# Minibinder design against a Knr4/Smi1-like protein

The target is a Knr4/Smi1-like domain-containing protein from Cyanophyceae, possibly just one domain of it.

Target sequence: MPTLHLFYHFLMSKLLEELAYIFEWLEYTVPDLADRYNPGLTRQQIDNLVKDLPFRLSEEVYELYRWRNGESDFGYYNGECMVDFLFPDHHISGNLSIPFWPLQDAIKTYCKLWKMEESNLKNPPYEGAHLWDRKWFPIASMENKSMLIVVGDLNPSPIYQIEYVFHDRPLRVYKSLTSMISTIAECCESDLYKLIRDDDDEKEEMFFYIKLDEEKQEAEKDTYKKYNS

The site spans helical residues such as Lys112, Leu113 and Met116, strand residues such as Met147, and loops bearing Trp101, Pro125 and Tyr126.

Starting 89-residue minibinder: MSEEIKKLIEELKELRSDFKIFLFLASGPPNVGGFSLPKNLPPDIPFIKEYASPLKDMTPEEEVEYVKKVGEIVRKKYKEKEEEIKKLL

Structure prediction before any mutation:
């Protein structure tokens, strides 16, 4: 049994180890968090879902969906206390709330965006109009309708953000999925995040969310630079 | 450049921005298909109020066709403003 544990430890990637750490940290903070995430997919299930994409997804994206297949419910909340598992973007959002999409929904979104772009390319509403690129794949959204994307055929891919109001093209926010998760895991370990309880007395509702502790912004910037420079 | 031409150019920029916001709202996954403006957007964007509200009642297939129709409307509005600018030059 001890030898088998060491064998499994050697087989786990850094990404999976840090996802497991973040998940334990979140479960300690908000009990029953695991019930909000869909079970991970097998490699064959992922291959089946992505077979018609015009590109290949990175091994890190496969590891992510093998770990969990997104959230079963994107946030708020039928009058119950809810905390989503969130990937913070310290440069774009003040809140730690990034819904992680199930792979099948991510694919539906990709297909819809690409169909709109195909139509746009044929009959653009104005010169230089574009919405999407053939190799942009969405894995999560942020509060305020931002998307996190990976680029097909890159292995690993950087993490980019599209913010619909302000950007003509994706902004690179993390060097890779592993870099992003390493940043978050170290911020958790260093106690850089706070759990915020927010009551709405009129609706008798209680909200929890996770955000960067304002007094620890410099420590977070150092952690970000460590993994994303 | 005249102040009138500057105003028309700003209206073209707003039309492009409004259309990009519309496209992003149309692209979201179905389980967030109930439309709500992001908390950080300016209040009351007339283009979004007029064209984005029907999205919540549509299937994904209907959304794609509707987006094409809105794109044609934007194309017409954009060309009309370009012609107004040409007349002032």
């Amino acid at each position: 049994m001890p030898t088998l544990h060491l064998f499994y430890h050697f087989l786990m990637s850094k990404l999976l180890e840090e996802l497991a750490y973040i998940f334990e940290w979140l479960e300690y903070t908000v009990p029953d968090l695991a019930d909000r995430y869909n079970p991970g997919l097998t490699r064959q299930q992922i291959d089946n879902l992505v077979k018609d994409l015009p590109f290949r997804l990175s091994e890190e994206v496969y590891e992510l969906y093998r770990w969990r297949n997104g959230e079963s419910d994107f946030g708020y909340y039928n009058g119950e206390c809810m905390v989503d598992f969130l990937f913070p973007d310290h440069h774009i959002s003040g809140n730690l709330s990034i819904p992680f999409w199930p792979l099948q929904d991510a694919i539906k979104t990709y297909c819809k965006l690409w169909k709109m772009e195909e139509s746009n390319l044929k009959n653009p509403p104005y010169e230089g109009a574009h919405l999407w690129d053939r190799k942009w794949f969405p894995i999560a959204s942020m509060e305020n309708k931002s998307m996190l994307i990976v680029v097909g055929d890159l292995n690993p891919s950087p993490i980019y953000q599209i913010e619909y109001v302000f950007h003509d093209r994706p902004l690179r926010v993390y060097k890779s999925l592993t870099s992003m998760i390493s940043t978050i895991a170290e911020c958790c370990e260093s106690d850089l995040y706070k759990l915020i309880r927010d009551d709405d007395d009129e609706k008798e509702e209680m909200f929890f969310y996770i955000k960067l502790d304002e007094e620890k912004q410099e420590a977070e910037k150092d952690t970000y630079k460590k993994y994303n420079s | 450049m005249s102040e009138e031409i500057k105003k028309l150019i700003e209206e073209l920029k707003e039309l492009r921005s409004d259309f990009k916001i519309f496209l992003f709202l149309a692209s979201g996954p179905p389980n967030v298909g109930g439309f709500s403006l992001p908390k950080n957007l300016p209040p009351d964007i007339p283009f979004i109020k007029e064209y984005a509200s029907p999205l919540k009642d549509m299937t994904p297939e209907e959304e794609v066709e509707y987006v094409k129709k809105v794109g044609e409307i934007v194309r017409k509005k954009y060309k009309e403003k370009e012609e107004e600018i040409k007349k002032l030059l």

Every structure and binding effect described here is computed, not measured. Each step mutates the baseline, meaning the best design so far. Mutated residues belong to the binder, and their contact partners to the target.

## 1. S27A + G71Q

Ser27 lies in helix 1 and Gly71 in helix 3. Their contacts are unknown because the starting design cannot be placed reliably. Predicted affinity rises, and the pair becomes the baseline. Ala27 rests against Leu113, while Gln71 hydrogen-bonds to Ser119 and Asn120. The nonpolar match, the polar match or both could be responsible.

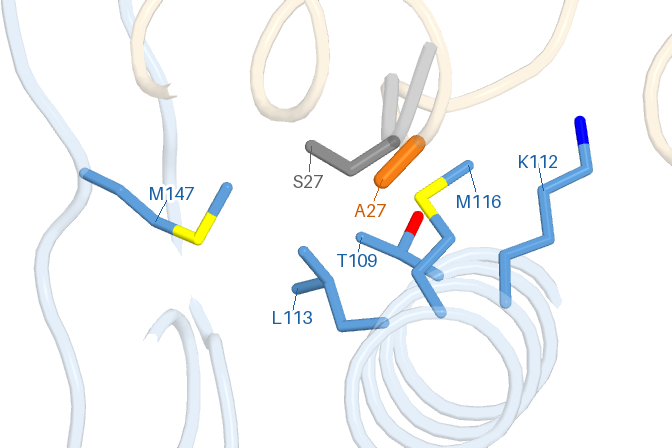
S27A with the old side chain gray, the new one orange, and target residues including Leu113 and Met116 blue. Throughout, dashed lines are the polar contacts of just the one model drawn; some don't hold up in repeat predictions, and the text doesn't count them.

## 2. S36A

Loop residue Ser36 has no consistent partner. The mutation is predicted to be harmless but brings no gain, so the baseline stays. Ala36 is equally unengaged, although the binder moves, bringing its Phe24 against Asn144 and its Pro38 against Glu143. The hydroxyl appears dispensable.

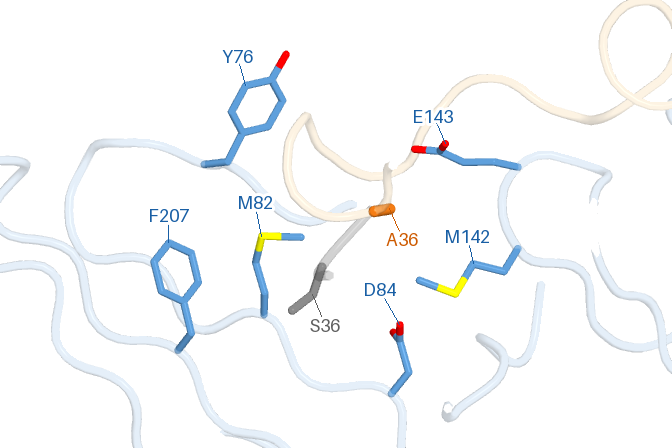
S36A with target residues including Met142 and Glu143.

## 3. R16F + E72N

Arg16 in helix 1 leans on Tyr126, and Glu72 in helix 3 grazes Asn123. This variant is a poorer predicted binder and is dropped. It cannot be positioned with confidence, so contacts cannot explain the loss.

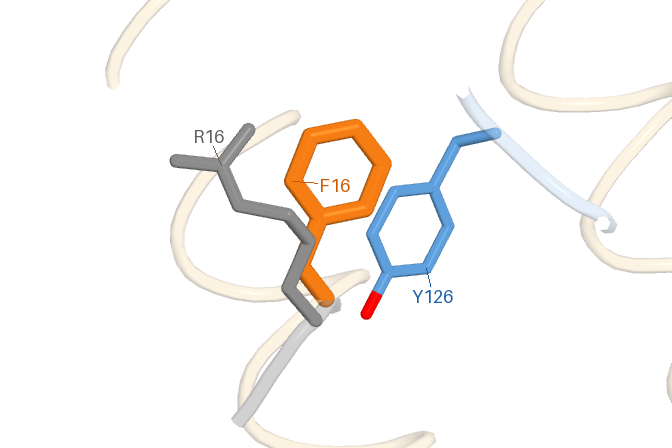
R16F with target Tyr126.

## 4. G28L

Gly28, in the loop just after helix 1, brushes Thr109 and Lys112. Predicted affinity rises sharply, and G28L joins the baseline. The binder repositions, with its Leu28 and Val32 against Trp101 and its Ile21 against Tyr164, while its Arg75 loses a hydrogen bond to the Pro124 backbone. Leucine probably supplies a hydrophobic anchor on the tryptophan ring that glycine cannot.

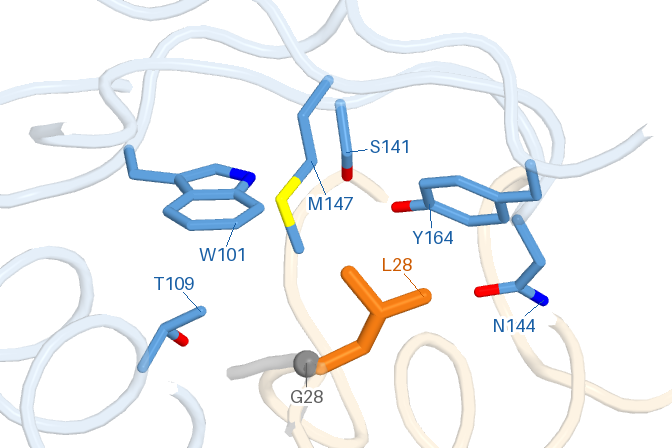
G28L with target residues including Trp101, Asn144 and Met147.

## 5. P38R + E63I

Loop residue Pro38 makes no lasting contact, whereas Glu63 in helix 3 forms a salt bridge with Lys112. The pair is predicted to be harmful and is discarded. Neither new residue holds onto the target, though the backbones of binder Ala27 and Leu28 now hydrogen-bond to Lys112. The lost charge pairing is a plausible cause, but P38R may contribute.

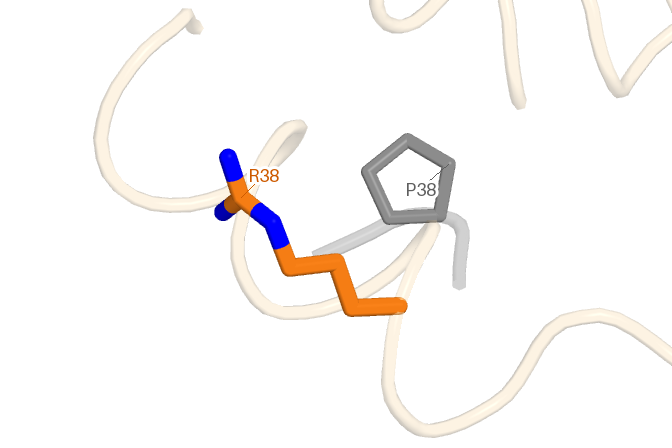
P38R with the old binder overlaid on the new pose and no target residue near enough to draw.

## 6. R75N

Arg75 in helix 3 lies along Asn123 and Pro125 and hydrogen-bonds to the Asn123 backbone. Predicted affinity falls, so arginine stays. Asn75 touches Pro125 and bonds to the backbones of Pro124 and Pro125. The binder resettles: its Ser17 bonds to the Val165 backbone and its Lys39 pairs with Asp198, but its Phe24 leaves Met147. The shorter side chain may favor an arrangement with poorer hydrophobic packing.

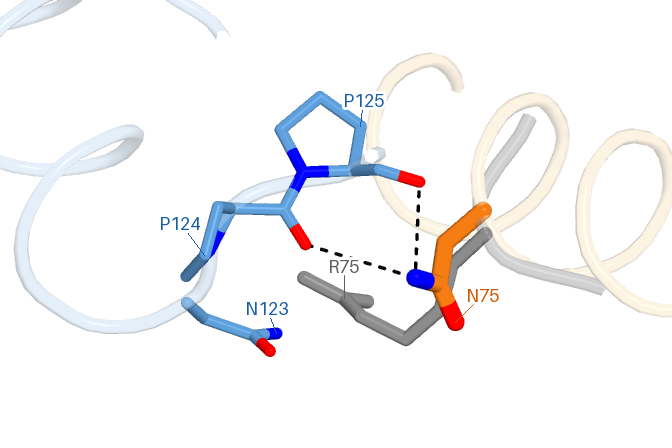
R75N with target Asn123, Pro124 and Pro125.

## 7. N31M + Q71I

Loop residue Asn31 contacts Asp73, and Gln71 hydrogen-bonds to Ser119 and Asn120. The result is a much poorer predicted binder and is not kept. Met31 finds no stable partner, and Ile71 meets Ser119 and Pro125 without hydrogen bonds. Binder Ala26 and Glu72 gain contacts, but binder Phe24 loses Trp132, Ala27 its bond to Thr109, and Leu28 its hold on Trp101. Isoleucine may suit this polar spot badly, although its effect cannot be separated from that of N31M.

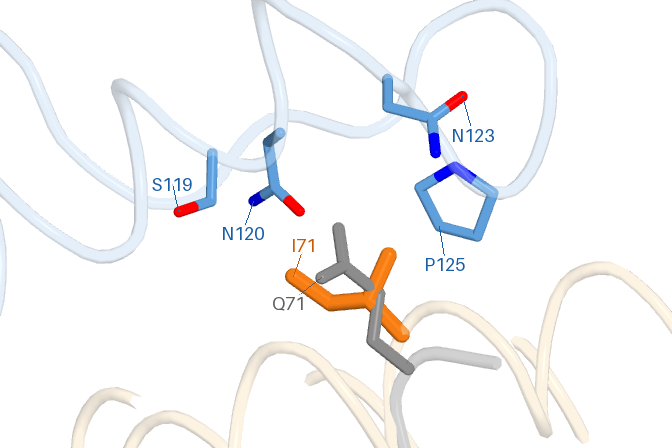
Q71I with target Ser119, Asn120, Asn123 and Pro125.

## 8. A27V + V32L

Ala27 sits against Leu113 and bonds through its backbone to Thr109, while loop residue Val32 touches Trp101. Predicted affinity falls steeply, and both mutations are dropped. Val27 reaches Leu113 and Met116, and Leu32 retains Trp101. Binder Ala26 gains a backbone bond to Lys112, but binder Phe24 and Pro29 lose Trp132 and Asp105, respectively. Extra bulk at either position may pry neighbors away.

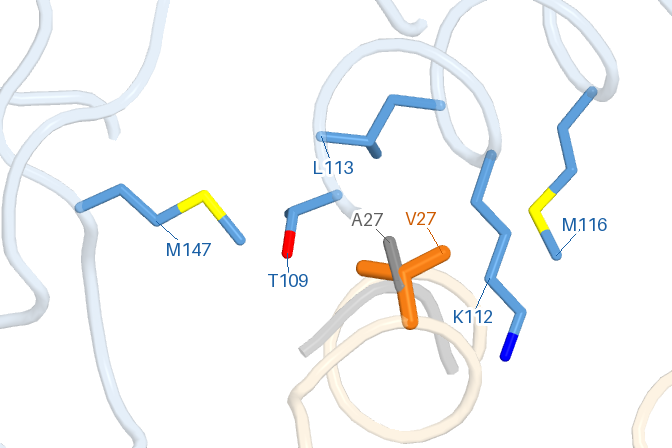
A27V with target residues including Thr109, Leu113 and Met116.

## 9. L23Q

Leu23 in helix 1 rests on Met116 and Leu131. The mutation is predicted to be helpful and enters the baseline. Gln23 keeps both partners, binder Ala27 adds contact with Lys112, and binder Arg75 regains its bond to the Pro124 backbone. Glutamine may preserve packing while letting neighbors settle, but its own contacts do not explain the gain.

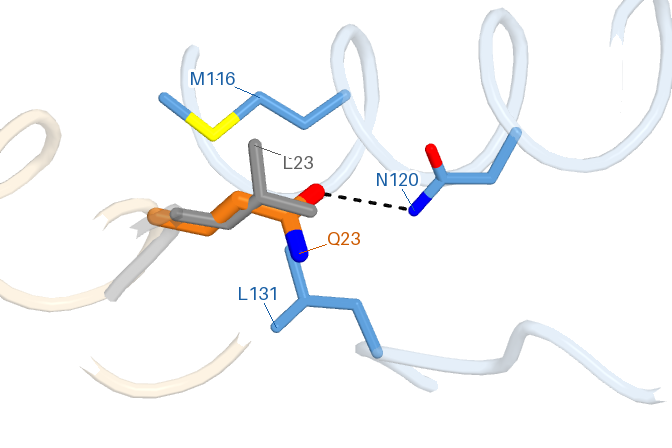
L23Q with target Met116, Asn120 and Leu131.

## 10. R16E + F35G

Arg16 contacts Tyr126, and loop residue Phe35 skims Asn144. Predicted affinity holds about level, leaving the baseline in place. Glu16 still meets Tyr126, while Gly35 has no regular partner. The phenyl ring seems to add little.

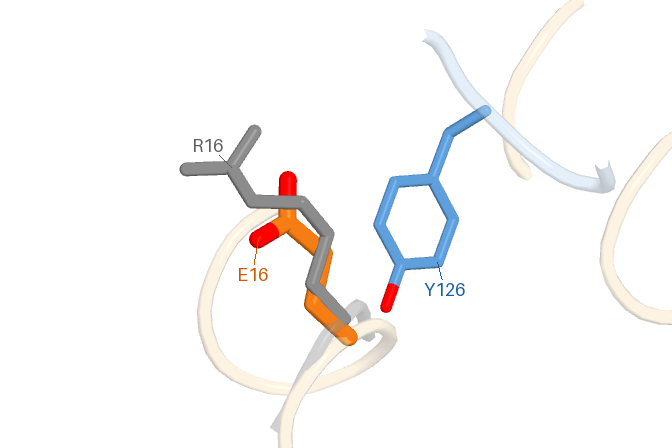
R16E with target Tyr126.

## 11. V32S + V64L

Val32 lies against Trp101, and Val64 in helix 3 has no persistent contact. The pair is predicted to be harmless, though it is not adopted. Ser32 only grazes Trp101, and Leu64 remains unengaged. Binder Leu28 and Pro29 may cover that ring well enough.

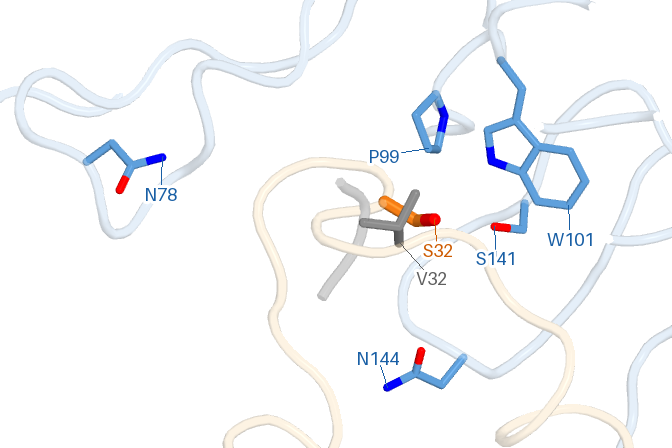
V32S with target residues including Pro99 and Trp101.

## 12. I45R

Loop residue Ile45 lacks a consistent partner. The variant is neither a better nor a poorer predicted binder, so the baseline stands. Arg45 just reaches Val165, probably too lightly to matter.

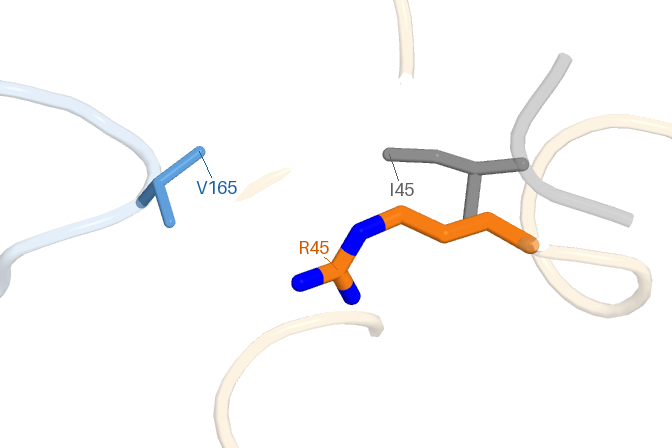
I45R with target Val165.

## 13. R16E + V64L

Arg16 rests on Tyr126, while Val64 is unengaged. Predicted affinity hardly moves, and neither mutation is kept. Glu16 retains Tyr126, and Leu64 gains no partner. Binder Gln71 and Arg75 lose bonds to Asn120 and the Asn123 backbone, respectively, and binder Val74 leaves Tyr126, suggesting some slack along helix 3.

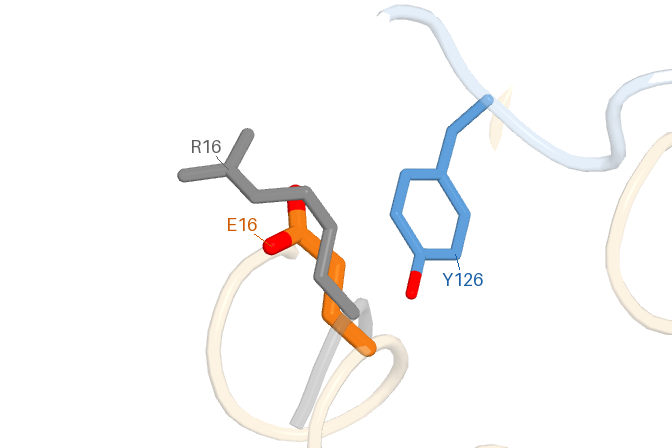
R16E beside target Tyr126.

## 14. F35G + P42F

Phe35 brushes Asn144, and loop residue Pro42 makes no lasting contact. Together the mutations are predicted to be harmless, without displacing the baseline. Phe42 now brushes Asn144, while Gly35 is unengaged. Binder Gln71 loses its bond to Asn120 and binder Arg75 lets go of Asn123, apparently at little cost.

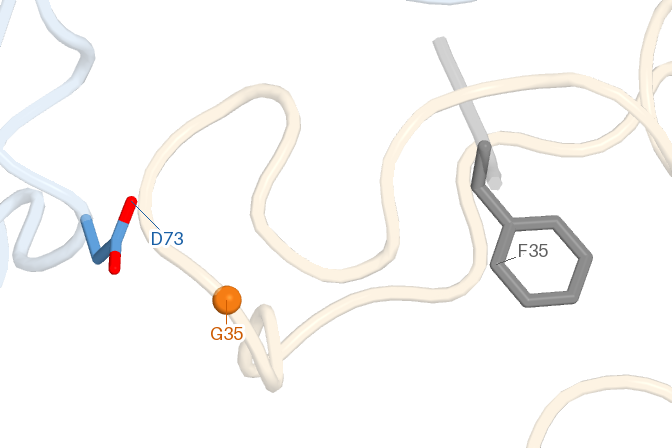
F35G with target Asp73, the old binder overlaid on the new pose.

## 15. R16E

Arg16, the neighbor of Tyr126, now changes alone. Predicted affinity is essentially unchanged, and the baseline keeps arginine. Glu16 maintains the contact, though binder Gln71 again loses its bond to Asn120. The tyrosine likely responds to the side chain's carbon stem more than to its charge.

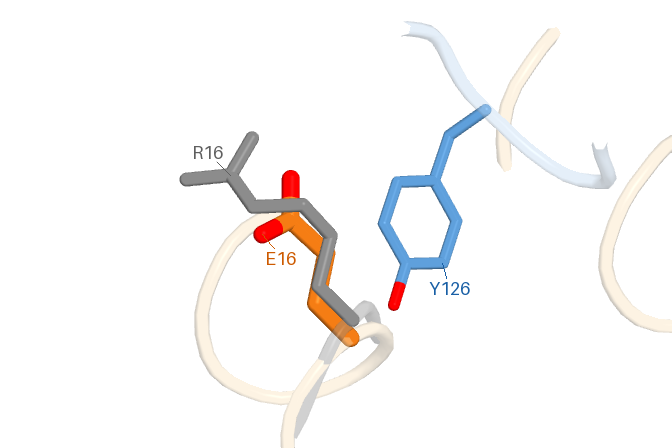
R16E alongside target Tyr126.

## 16. S36E + V67P

Ser36 lightly touches Asn144, and Val67 in helix 3 sits against Met116. The pair is predicted to be harmful and is discarded. Glu36 only grazes Lys145, and Pro67 keeps Met116. Binder Phe19 gains Asn120 and Tyr126, while binder Arg75 loses its packing against Asn123. Proline may distort helix 3, but neither mutation is tested alone.

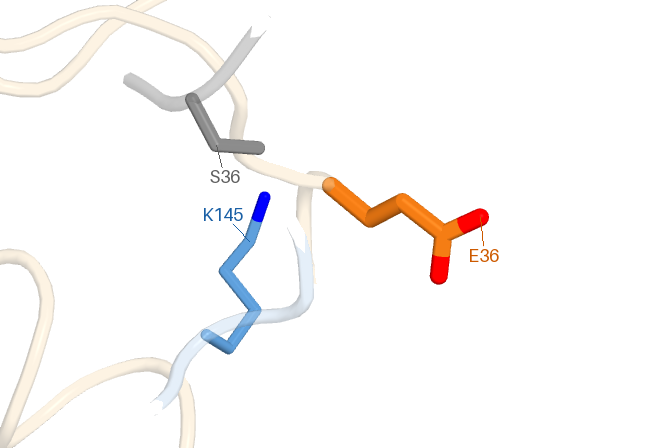
S36E with target Lys145, the old binder overlaid on the new pose.

## Final design and what the target favors

The best design carries L23Q + S27A + G28L + G71Q. It is a far better predicted binder than the start, with a confidently modelled interface.

Final sequence: MSEEIKKLIEELKELRSDFKIFQFLAALPPNVGGFSLPKNLPPDIPFIKEYASPLKDMTPEEEVEYVKKVQEIVRKKYKEKEEEIKKLL

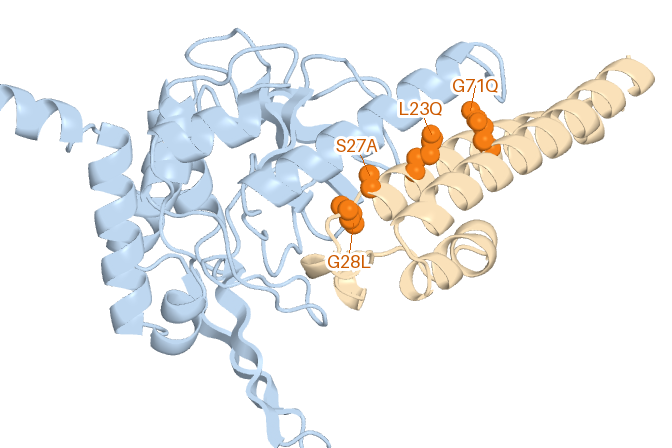
The final complex, with the target pale blue, the binder pale orange and the mutated side chains as orange spheres.

The predictions favor a hydrophobic center on helix 1 and the following loop. Binder Phe24 nestles among target Leu113, Leu131, Trp132, Met147, Ile162 and Tyr164, with a small Ala27 against Leu113 and with Leu28 and Pro29 on Trp101. Leucine at 28 gives the largest gain traceable to one mutation. At 23, glutamine is preferred to leucine despite its nonpolar partners.

Along helix 3, the favored design has an acidic Glu63 for Lys112, a hydrogen-bonding Gln71 for Ser119 and Asn120, and a long Arg75 for the Asn123 and Pro124 backbones. Binder Val67 adds packing against Met116, as do binder Val74 and Tyr78 against Tyr126.

The predictions argue against asparagine at 75. With less certainty, since these mutations come in pairs, they also disfavor extra bulk at 27 and 32, isoleucine at 63 or 71, proline within helix 3, and R16F + E72N. Charge reversal at 16 and the loop mutations tried at 35, 42 and 45 are tolerated but offer no predicted gain.